The target is a bacterial YCII-related domain-containing protein: MRYCLLLTAPEPAAGEISEEEMTSFQQAYQSYAASLEAAGVLRSADVLHPSSATTTVSMRTGSLQVQDGPFADTKEALAGVFVIDVADLDAALAWAEQCPGAQYGTIEIRPTAAAFLDGAWVR

The starting binder is a nanobody, numbered sequentially along its chain rather than by an antibody scheme: QVQLVESGGGLVRTGGSLRLSCAASGSISRGSFTKWYRQAPGLQREWIATILGPDFAIYASSVEGRFTGSRENEETVYLYLNNLEPEDTAVYYCEVRDPLRRESYWGQGTQVTVSS

Computed backbone of the complex, before any changes:
């Protein structure tokens, strides 16, 4: 079954993390992603830019509404997404526990109802 | 106001080990993380480790494989110093960064001295 692992975490301020710290942080995620890939379960992995780079789009009012920046007052932001294909939720939990982001943030595990792959929706 | 106290420094022989602690007094929000630095005489302060969670830490290349950090609880972080060399002689500082409050707290430092 396909699961989205959604990482939400507090964001450091600009300049709070040095280049050397960032490199070490990236290496930890490299190792995690490589372990998912070696197990044959990784489908995609994305690390997001800070939420300050967010743009929102809405047509709910009947006209285009476009806003730059994050939703105000959020203390934590979506920082990354891993998509995995594993046997069940227990397997997804085991992988989420190993994610570096589980240590400093929260992993939301969402089963995928459908995915668009190779020109078609797959369940 | 949060105050930090480093402890566990001392005099140790080359190849020895020490356990440093960083203990906070006061309220620290969830999501805070602890950074370790050291400063040898006549040198600039050097980042050595960041403890991001109970079992997740990142390290500078100068100490990777020898130093290990862990969070004991929400108020206390340890840094284990193994296979110490005279070049590890420095004052060791912790900084706790609270990204939700956008605050940073520092300790006064603990001296580590490694004799040959």
């Amino acid at each position: 079954m396909r699961y989205c692992l959604l990482l939400t975490a507090p964001e450091p301020a600009a300049g709070e993390i040095s280049e050397e710290e960032m490199t070490s942080f990236q290496q930890a995620y490299q190792s995690y992603a490589a372990s998912l890939e070696a197990a044959g379960v990784l489908r995609s992995a994305d690390v997001l830019h800070p939420s300050s780079a967010t743009t929102t789009v809405s047509m709910r009012t009947g006209s285009l509404q476009v806003q730059d920046g994050p939703f105000a007052d959020t203390k934590e932001a979506l920082a990354g997404v891993f998509v995995i294909d594993v046997a069940d939720l227990d397997a997804a939990l085991a992988w989420a526990e190993q994610c570096p982001g589980a240590q400093y943030g929260t992993i939301e595990i969402r089963p995928t109802a459908a995915a668009f792959l190779d020109g078609a929706w797959v369940r | 106001q949060v105050q930090l106290v480093e402890s566990g420094g001392g005099l140790v022989r080359t190849g020895g080990s020490l356990r440093l602690s960083c203990a906070a007094s006061g309220s620290i929000s969830r999501g805070s993380f602890t950074k370790w630095y050291r400063q040898a005489p006549g040198l600039q302060r050097e980042w050595i480790a960041t403890i991001l969670g109970p079992d997740f830490a990142i390290y500078a290349s100068s100490v990777e494989g020898r130093f290990t950090g862990s969070r004991e609880n929400e108020e206390t972080v340890y840094l284990y110093l193994n296979n110490l060399e005279p070049e590890d002689t420095a004052v060791y500082y912790c900084e706790v960064r609270d990204p939700l409050r956008r605050e940073s707290y520092w300790g006064q430092g603990t001296q580590v001295t490694v004799s040959s």

The site on the target combines helical residues (E20, E21, S24, F25, A28, P100, Q103 and Y104) with loop residues (P10 to A13, E16, I17, K75 and E76). At the start, the nanobody's CDR2 lays L52, F56 and I58 against the patch around target F25. Binder K35, W47 and T50 gather around target E21, while CDR3 reaches the loops at P10, E16 and K75.

Every structure and binding effect described here is computed, and none has been measured. Each design is made from the best one so far, called the template, and compared with it.

The first design makes the CDR2 edit I58Y and is far less likely to bind, by the model. The original isoleucine rests against target E21, S24 and F25, whereas the tyrosine version finds no reliable binding position. A long, rigid ring may fit poorly against this stretch of helix.

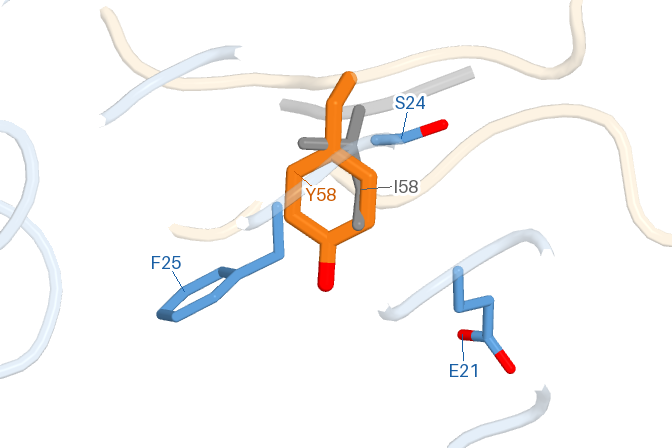
The I58Y edit near target E21, S24 and F25, with the old side chain in gray, the new one in orange and target residues in blue. Here and below, any dashes link polar atoms that lie close in one sampled model; some don't hold up in repeat predictions, and the text doesn't count them.

F56L, in the same loop, is predicted to be harmful. The phenylalanine spans target F25, A28, P100, Q103 and Y104, and with leucine the model cannot place the nanobody confidently. Leucine is still hydrophobic, but it may lack the reach and flat face to cover that surface.

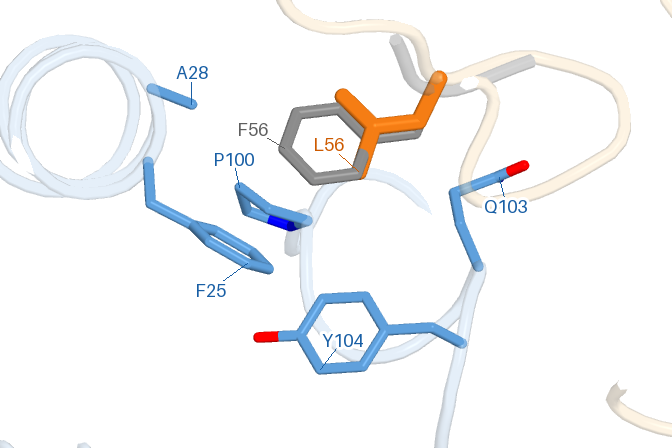
F56L beside target F25, A28, P100, Q103 and Y104.

Pairing L52V with F56Y in CDR2 gives a design that is predicted to be much less likely to bind. Both original residues touch target F25 and Y104. The edits shorten one side chain and add a hydroxyl to the other, and the resulting complex is uncertain. This design alone cannot separate their effects.

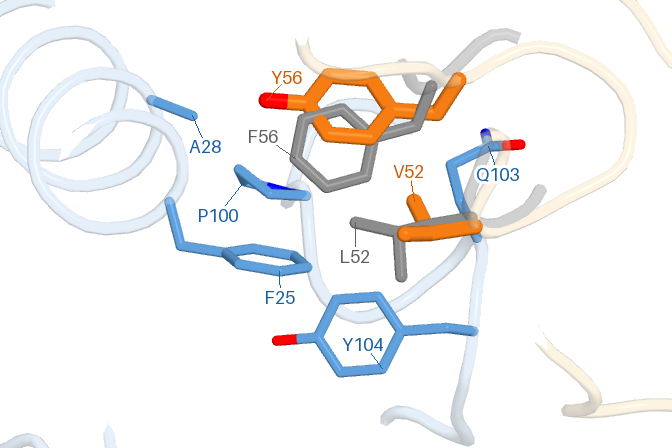
L52V and F56Y with target F25, A28, P100, Q103 and Y104.

Another CDR2 pair, D55E and F56H, is predicted to be very harmful. Binder D55 hydrogen-bonds to target Q103 through its backbone, next door to the broadly packed F56. No convincing pose remains with a longer acid and a smaller, more polar ring. Histidine may cover the hydrophobic patch poorly, though either edit could be responsible.

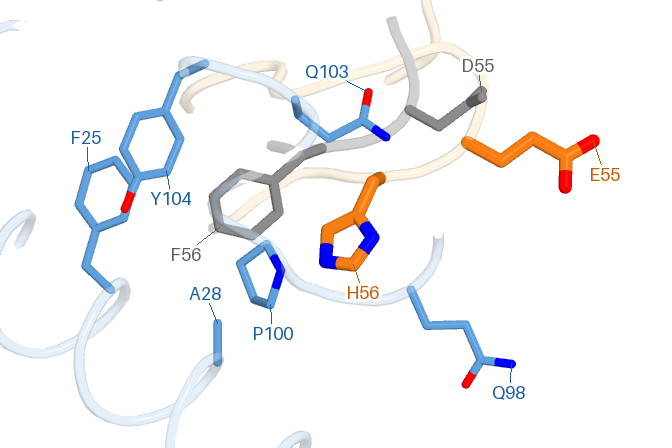
D55E and F56H near target F25, A28, Q98, P100, Q103 and Y104.

With I58Q, the nanobody is less likely to bind, by the model. A flexible polar side chain replaces the isoleucine lying on target E21, S24 and F25, and the placement becomes doubtful. Glutamine could hydrogen-bond in principle, but compact nonpolar packing seems to count for more here.

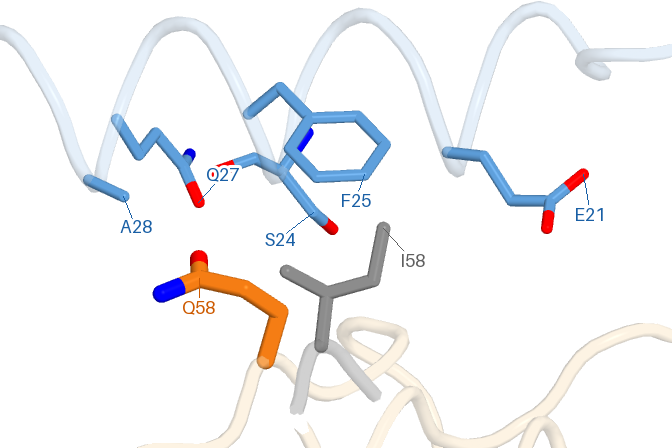
I58Q alongside target E21, S24, F25, Q27 and A28.

I58W is predicted to do serious harm. Tryptophan offers plenty of hydrophobic surface, yet no dependable arrangement replaces the isoleucine's packing on target E21, S24 and F25. Taken with tyrosine and glutamine, this suggests that shape matters at binder position 58 as well as hydrophobicity.

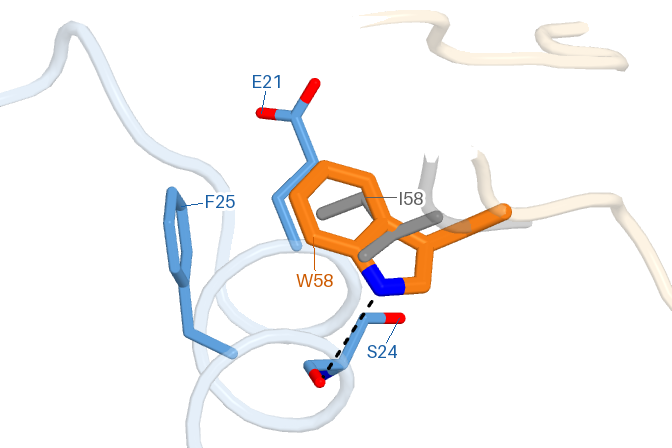
I58W next to target E21, S24 and F25.

The CDR2 edit D55N is predicted to be harmless, leaving the chance of binding about the same. Asparagine makes the same backbone hydrogen bond to target Q103 as aspartate does. Since that bond uses the main chain, the negative charge appears dispensable. With no clear gain, the template keeps D55.

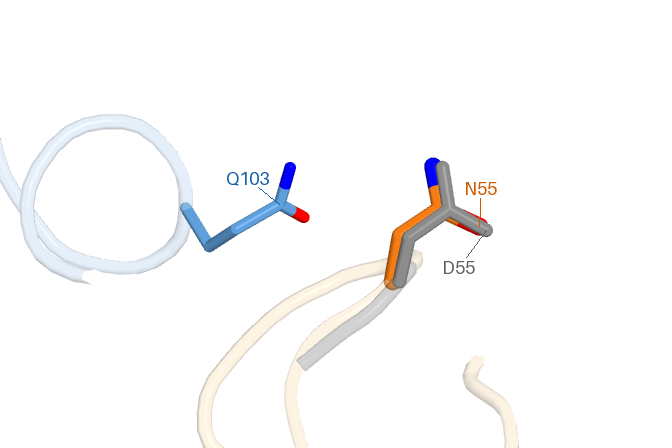
D55N and target Q103.

G53P, also in CDR2, makes binding far less likely, by the model. The glycine only grazes target Q103, but the proline design has no well-defined pose. Glycine takes little room and allows backbone angles that other residues resist, so the loop may depend on it for its shape or its close approach.

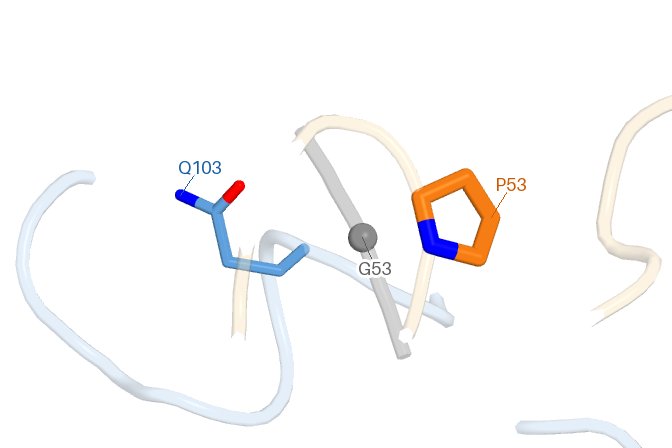
G53P near target Q103.

The next design combines F56Y in CDR2 with P99L in CDR3, and the pair is predicted to be helpful. Binder P99 touches target P10, while L99 reaches P12 as well. Y56 packs on target P100 and Q103, a narrower footprint than the phenylalanine's, and binder F33 in CDR1 now settles against target I17, F25 and Y104.

The backbone bond from binder D55 to target Q103 disappears, as does the packing of binder I58 on target E21. The added nonpolar contact may outweigh those losses, but this comparison cannot divide the credit between the edits. Both enter the template.

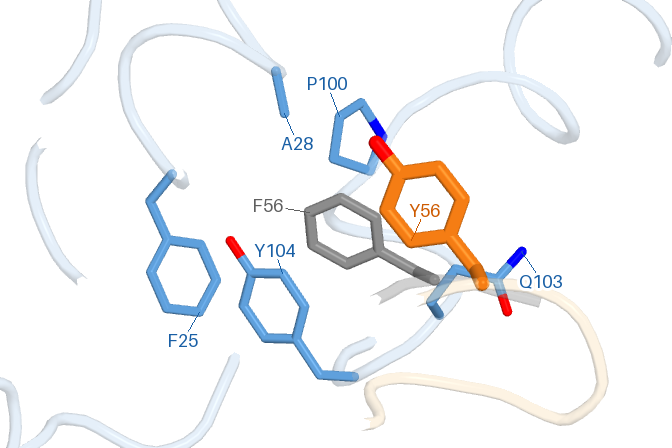
F56Y with target F25, A28, P100, Q103 and Y104.

On this template, the CDR2 edit T50L is predicted to be strongly harmful. Threonine hydrogen-bonds to target E21, and leucine leaves the model unsure where the nanobody sits. The edit removes a hydroxyl and puts a larger, oily group beside a carboxylate, plausibly costing both a bond and a good fit.

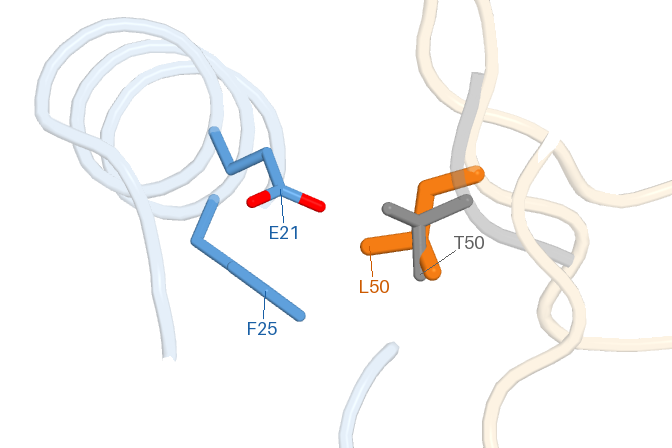
T50L beside target E21 and F25.

The design with L52G is much less likely to bind, by the model. The leucine packs on target F25 and Y104, and without a side chain there the complex is poorly defined. Glycine probably leaves a gap against the aromatic rings, and it may loosen CDR2 too.

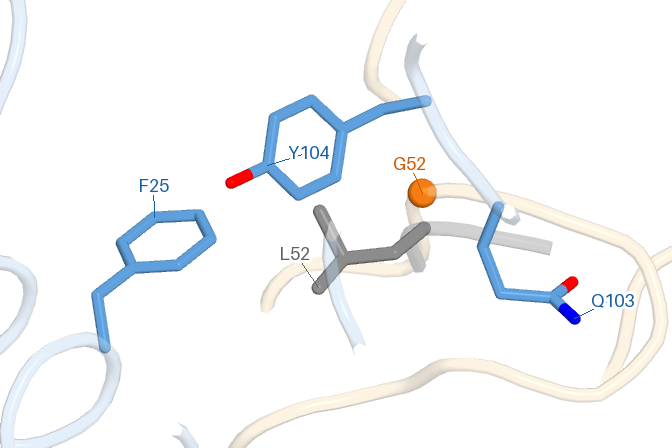
L52G near target F25, Q103 and Y104.

L52V, now made as a single edit, is predicted to be very helpful. Valine keeps the leucine's contacts with target F25 and Y104. Around it, binder D55 regains its backbone bond to target Q103, and Y56 hydrogen-bonds to both the side chain and backbone of target S24. Binder K35 stops packing on target E21, Y56 leaves target P100, and Y59 loses its backbone bond to target S24. The shorter side chain may let CDR2 seat differently while still covering the rings, and V52 joins the template.

L52V and F56Y together fared very badly earlier, and the only difference between that design and this one is P99L. In this combination, then, the CDR3 leucine makes a large predicted difference to how the CDR2 edits fare.

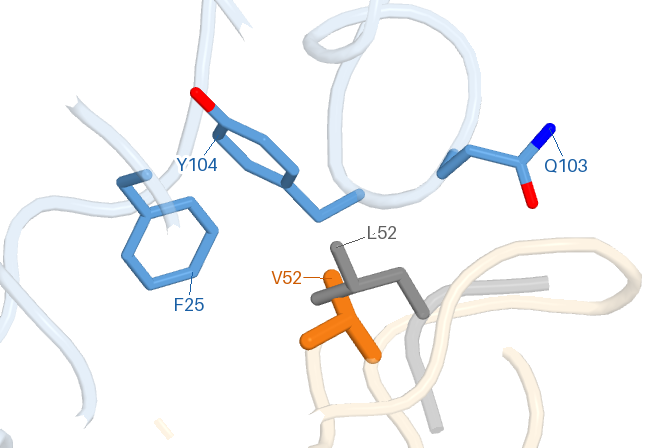
L52V with target F25, Q103 and Y104.

I58M leaves the nanobody less likely to bind, by the model. Methionine touches the same target residues as isoleucine: E21, S24 and F25. Nearby, binder Y56 gains packing on target Y104 but loses its hydrogen bonds to S24 and the backbone of F25. The branched, less flexible isoleucine may brace the loop better, though the contacts do not establish the cause.

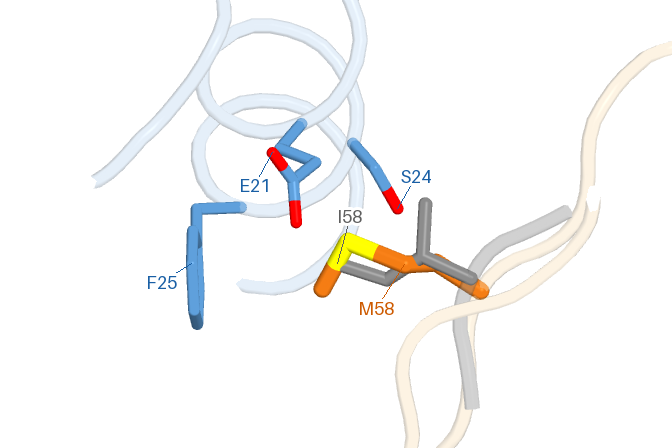
I58M against target E21, S24 and F25.

In CDR1, K35Y is predicted to be severely harmful. The lysine forms a salt bridge with target E21 and a hydrogen bond to the backbone of E16, while the tyrosine design yields no trustworthy pose. A bulky, neutral ring cannot supply the positive charge that this acidic region appears to favor.

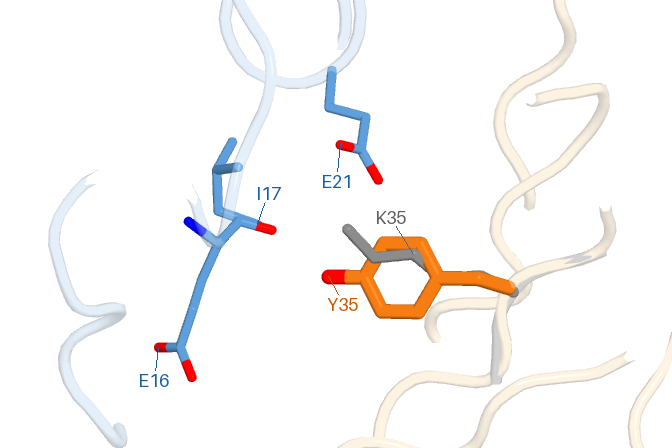
K35Y, laid onto the earlier design's pose, with target E16, I17 and E21.

The CDR2 edit Y59P gives a design that is more likely to bind, by the model. The tyrosine has no consistent target contact in the template, and proline only brushes target E20. Binder S61 picks up a backbone hydrogen bond to E20, while Y56 gives up its bonds to the side chain of target S24 and the backbone of F25.

Proline restricts the main chain, so it may help position the segment carrying S61. The gain also suggests that those Y56 bonds are not essential. P59 is carried forward.

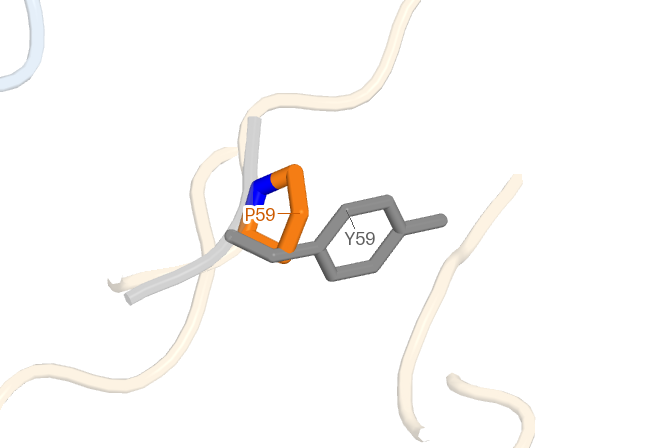
Y59P, with no target residue close enough to be drawn.

G53R is predicted to be highly harmful. A long, charged side chain replaces the glycine that just meets target Q103, and the model no longer settles on a pose. Arginine and proline have little in common, so their similar outcomes point to a need for glycine's small size or backbone freedom.

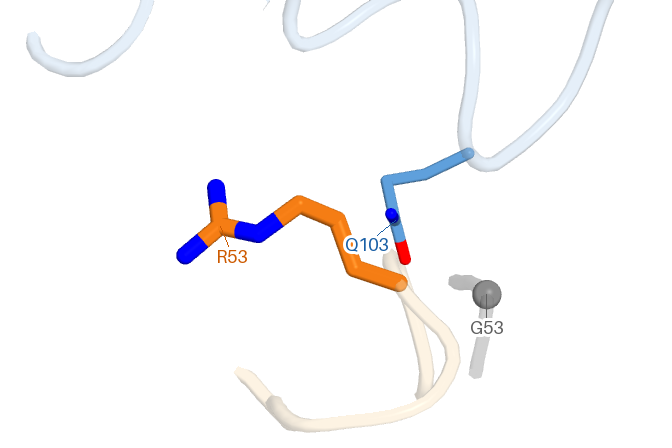
G53R, laid onto the earlier design's pose, near target Q103.

In CDR3, R97I is predicted to be harmless, with no clear benefit either. Both side chains pack on target E16, and binder Y56 adds contacts with target P100 and Y104. The arginine's salt bridge to E16 in the starting design is already absent from this template, which may explain why its charge is expendable. R97 stays.

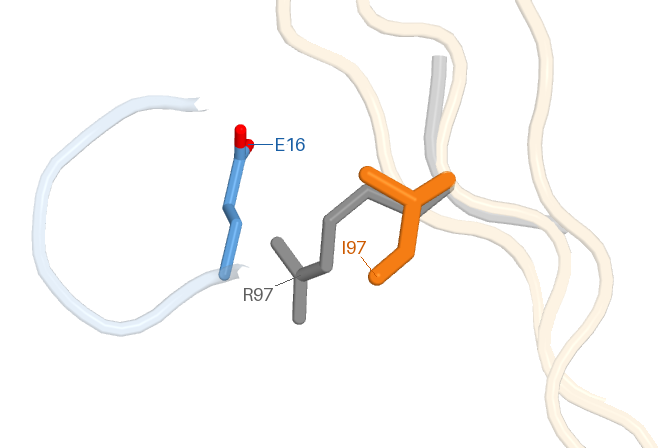
R97I beside target E16.

Reversing a CDR1 charge with K35E makes binding far less likely, by the model. In place of the lysine's bonds to target E21 and the E16 backbone, there is no credible docked arrangement. Glutamate would be expected to repel these acidic neighbors. Together with the tyrosine result, this supports a need for a positively charged hydrogen-bond donor.

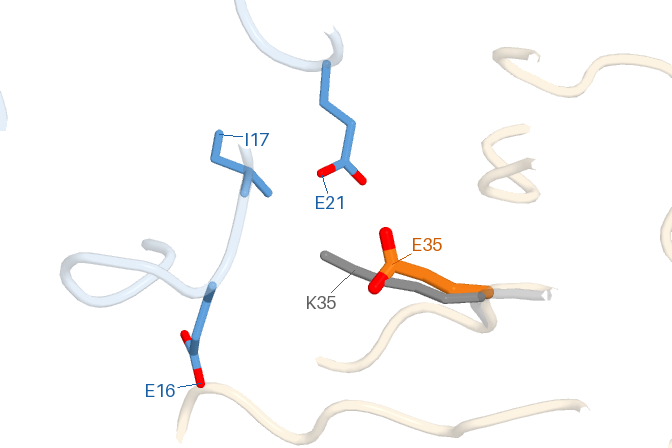
K35E, laid onto the earlier design's pose, with target E16, I17 and E21.

Combining F33A in CDR1 with Y56L in CDR2 is predicted to be very harmful. Binder F33 covers target I17, F25 and Y104, while Y56 packs on F25 and Q103 and bonds to Q103 through its backbone. With both rings gone, the pose is uncertain. Lost packing around F25 is a likely cause, but F33A is never tested alone, so its share is unknown.

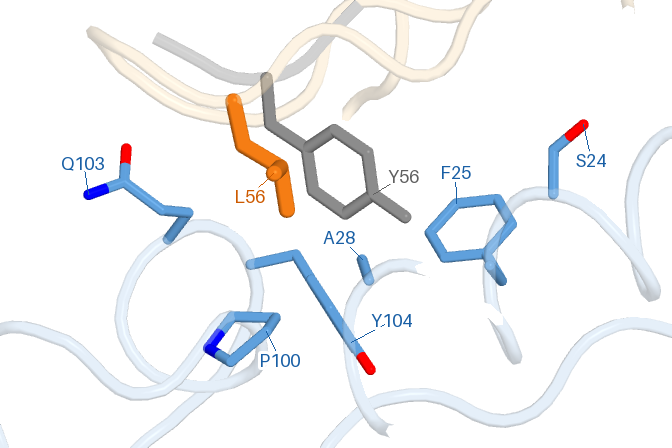
Y56L near target S24, F25, A28, P100, Q103 and Y104.

The best design overall carries L52V, F56Y, Y59P and P99L. It has a confidently modelled interface and is predicted to be far more likely to bind than the starting nanobody: QVQLVESGGGLVRTGGSLRLSCAASGSISRGSFTKWYRQAPGLQREWIATIVGPDYAIPASSVEGRFTGSRENEETVYLYLNNLEPEDTAVYYCEVRDLLRRESYWGQGTQVTVSS

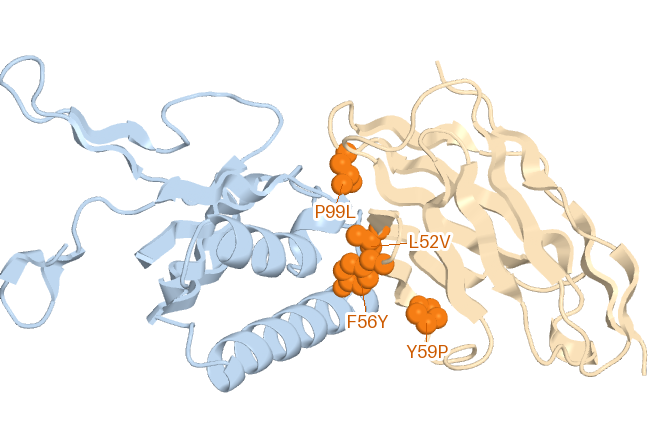
The final complex, with the target in pale blue, the binder in pale orange and side chains that differ from the start as orange spheres.

For this target, the predictions favor closely fitted nonpolar cover around F25 and Y104. Binder F33 and Y56 supply aromatic rings, and V52 and I58 supply compact, branched side chains. Valine at 52 is favored over leucine when Y56 and L99 are present, while glycine is strongly disfavored. Isoleucine at 58 beats every aromatic, polar or flexible replacement tried, and designs with leucine or histidine at 56 do poorly.

Around the target's acidic residues, the model favors a positive charge at binder 35 and a small hydroxyl-bearing side chain at 50, both bonding to target E21. Binder W47 packs on target E20 and E21, and R102 forms a salt bridge with target E16, though neither is tested by an edit. Leucines at binder 99 and 100 cover the target loops around P10, P12 and K75.

Away from the main packing, the predictions favor glycine at binder 53 and proline at 59, probably for the shape they give the backbone, while 55 and 97 each tolerate an uncharged replacement. The changes to avoid are those that crowd 53 or 58, strip the side chain from 52, or take away the polar partners of target E21.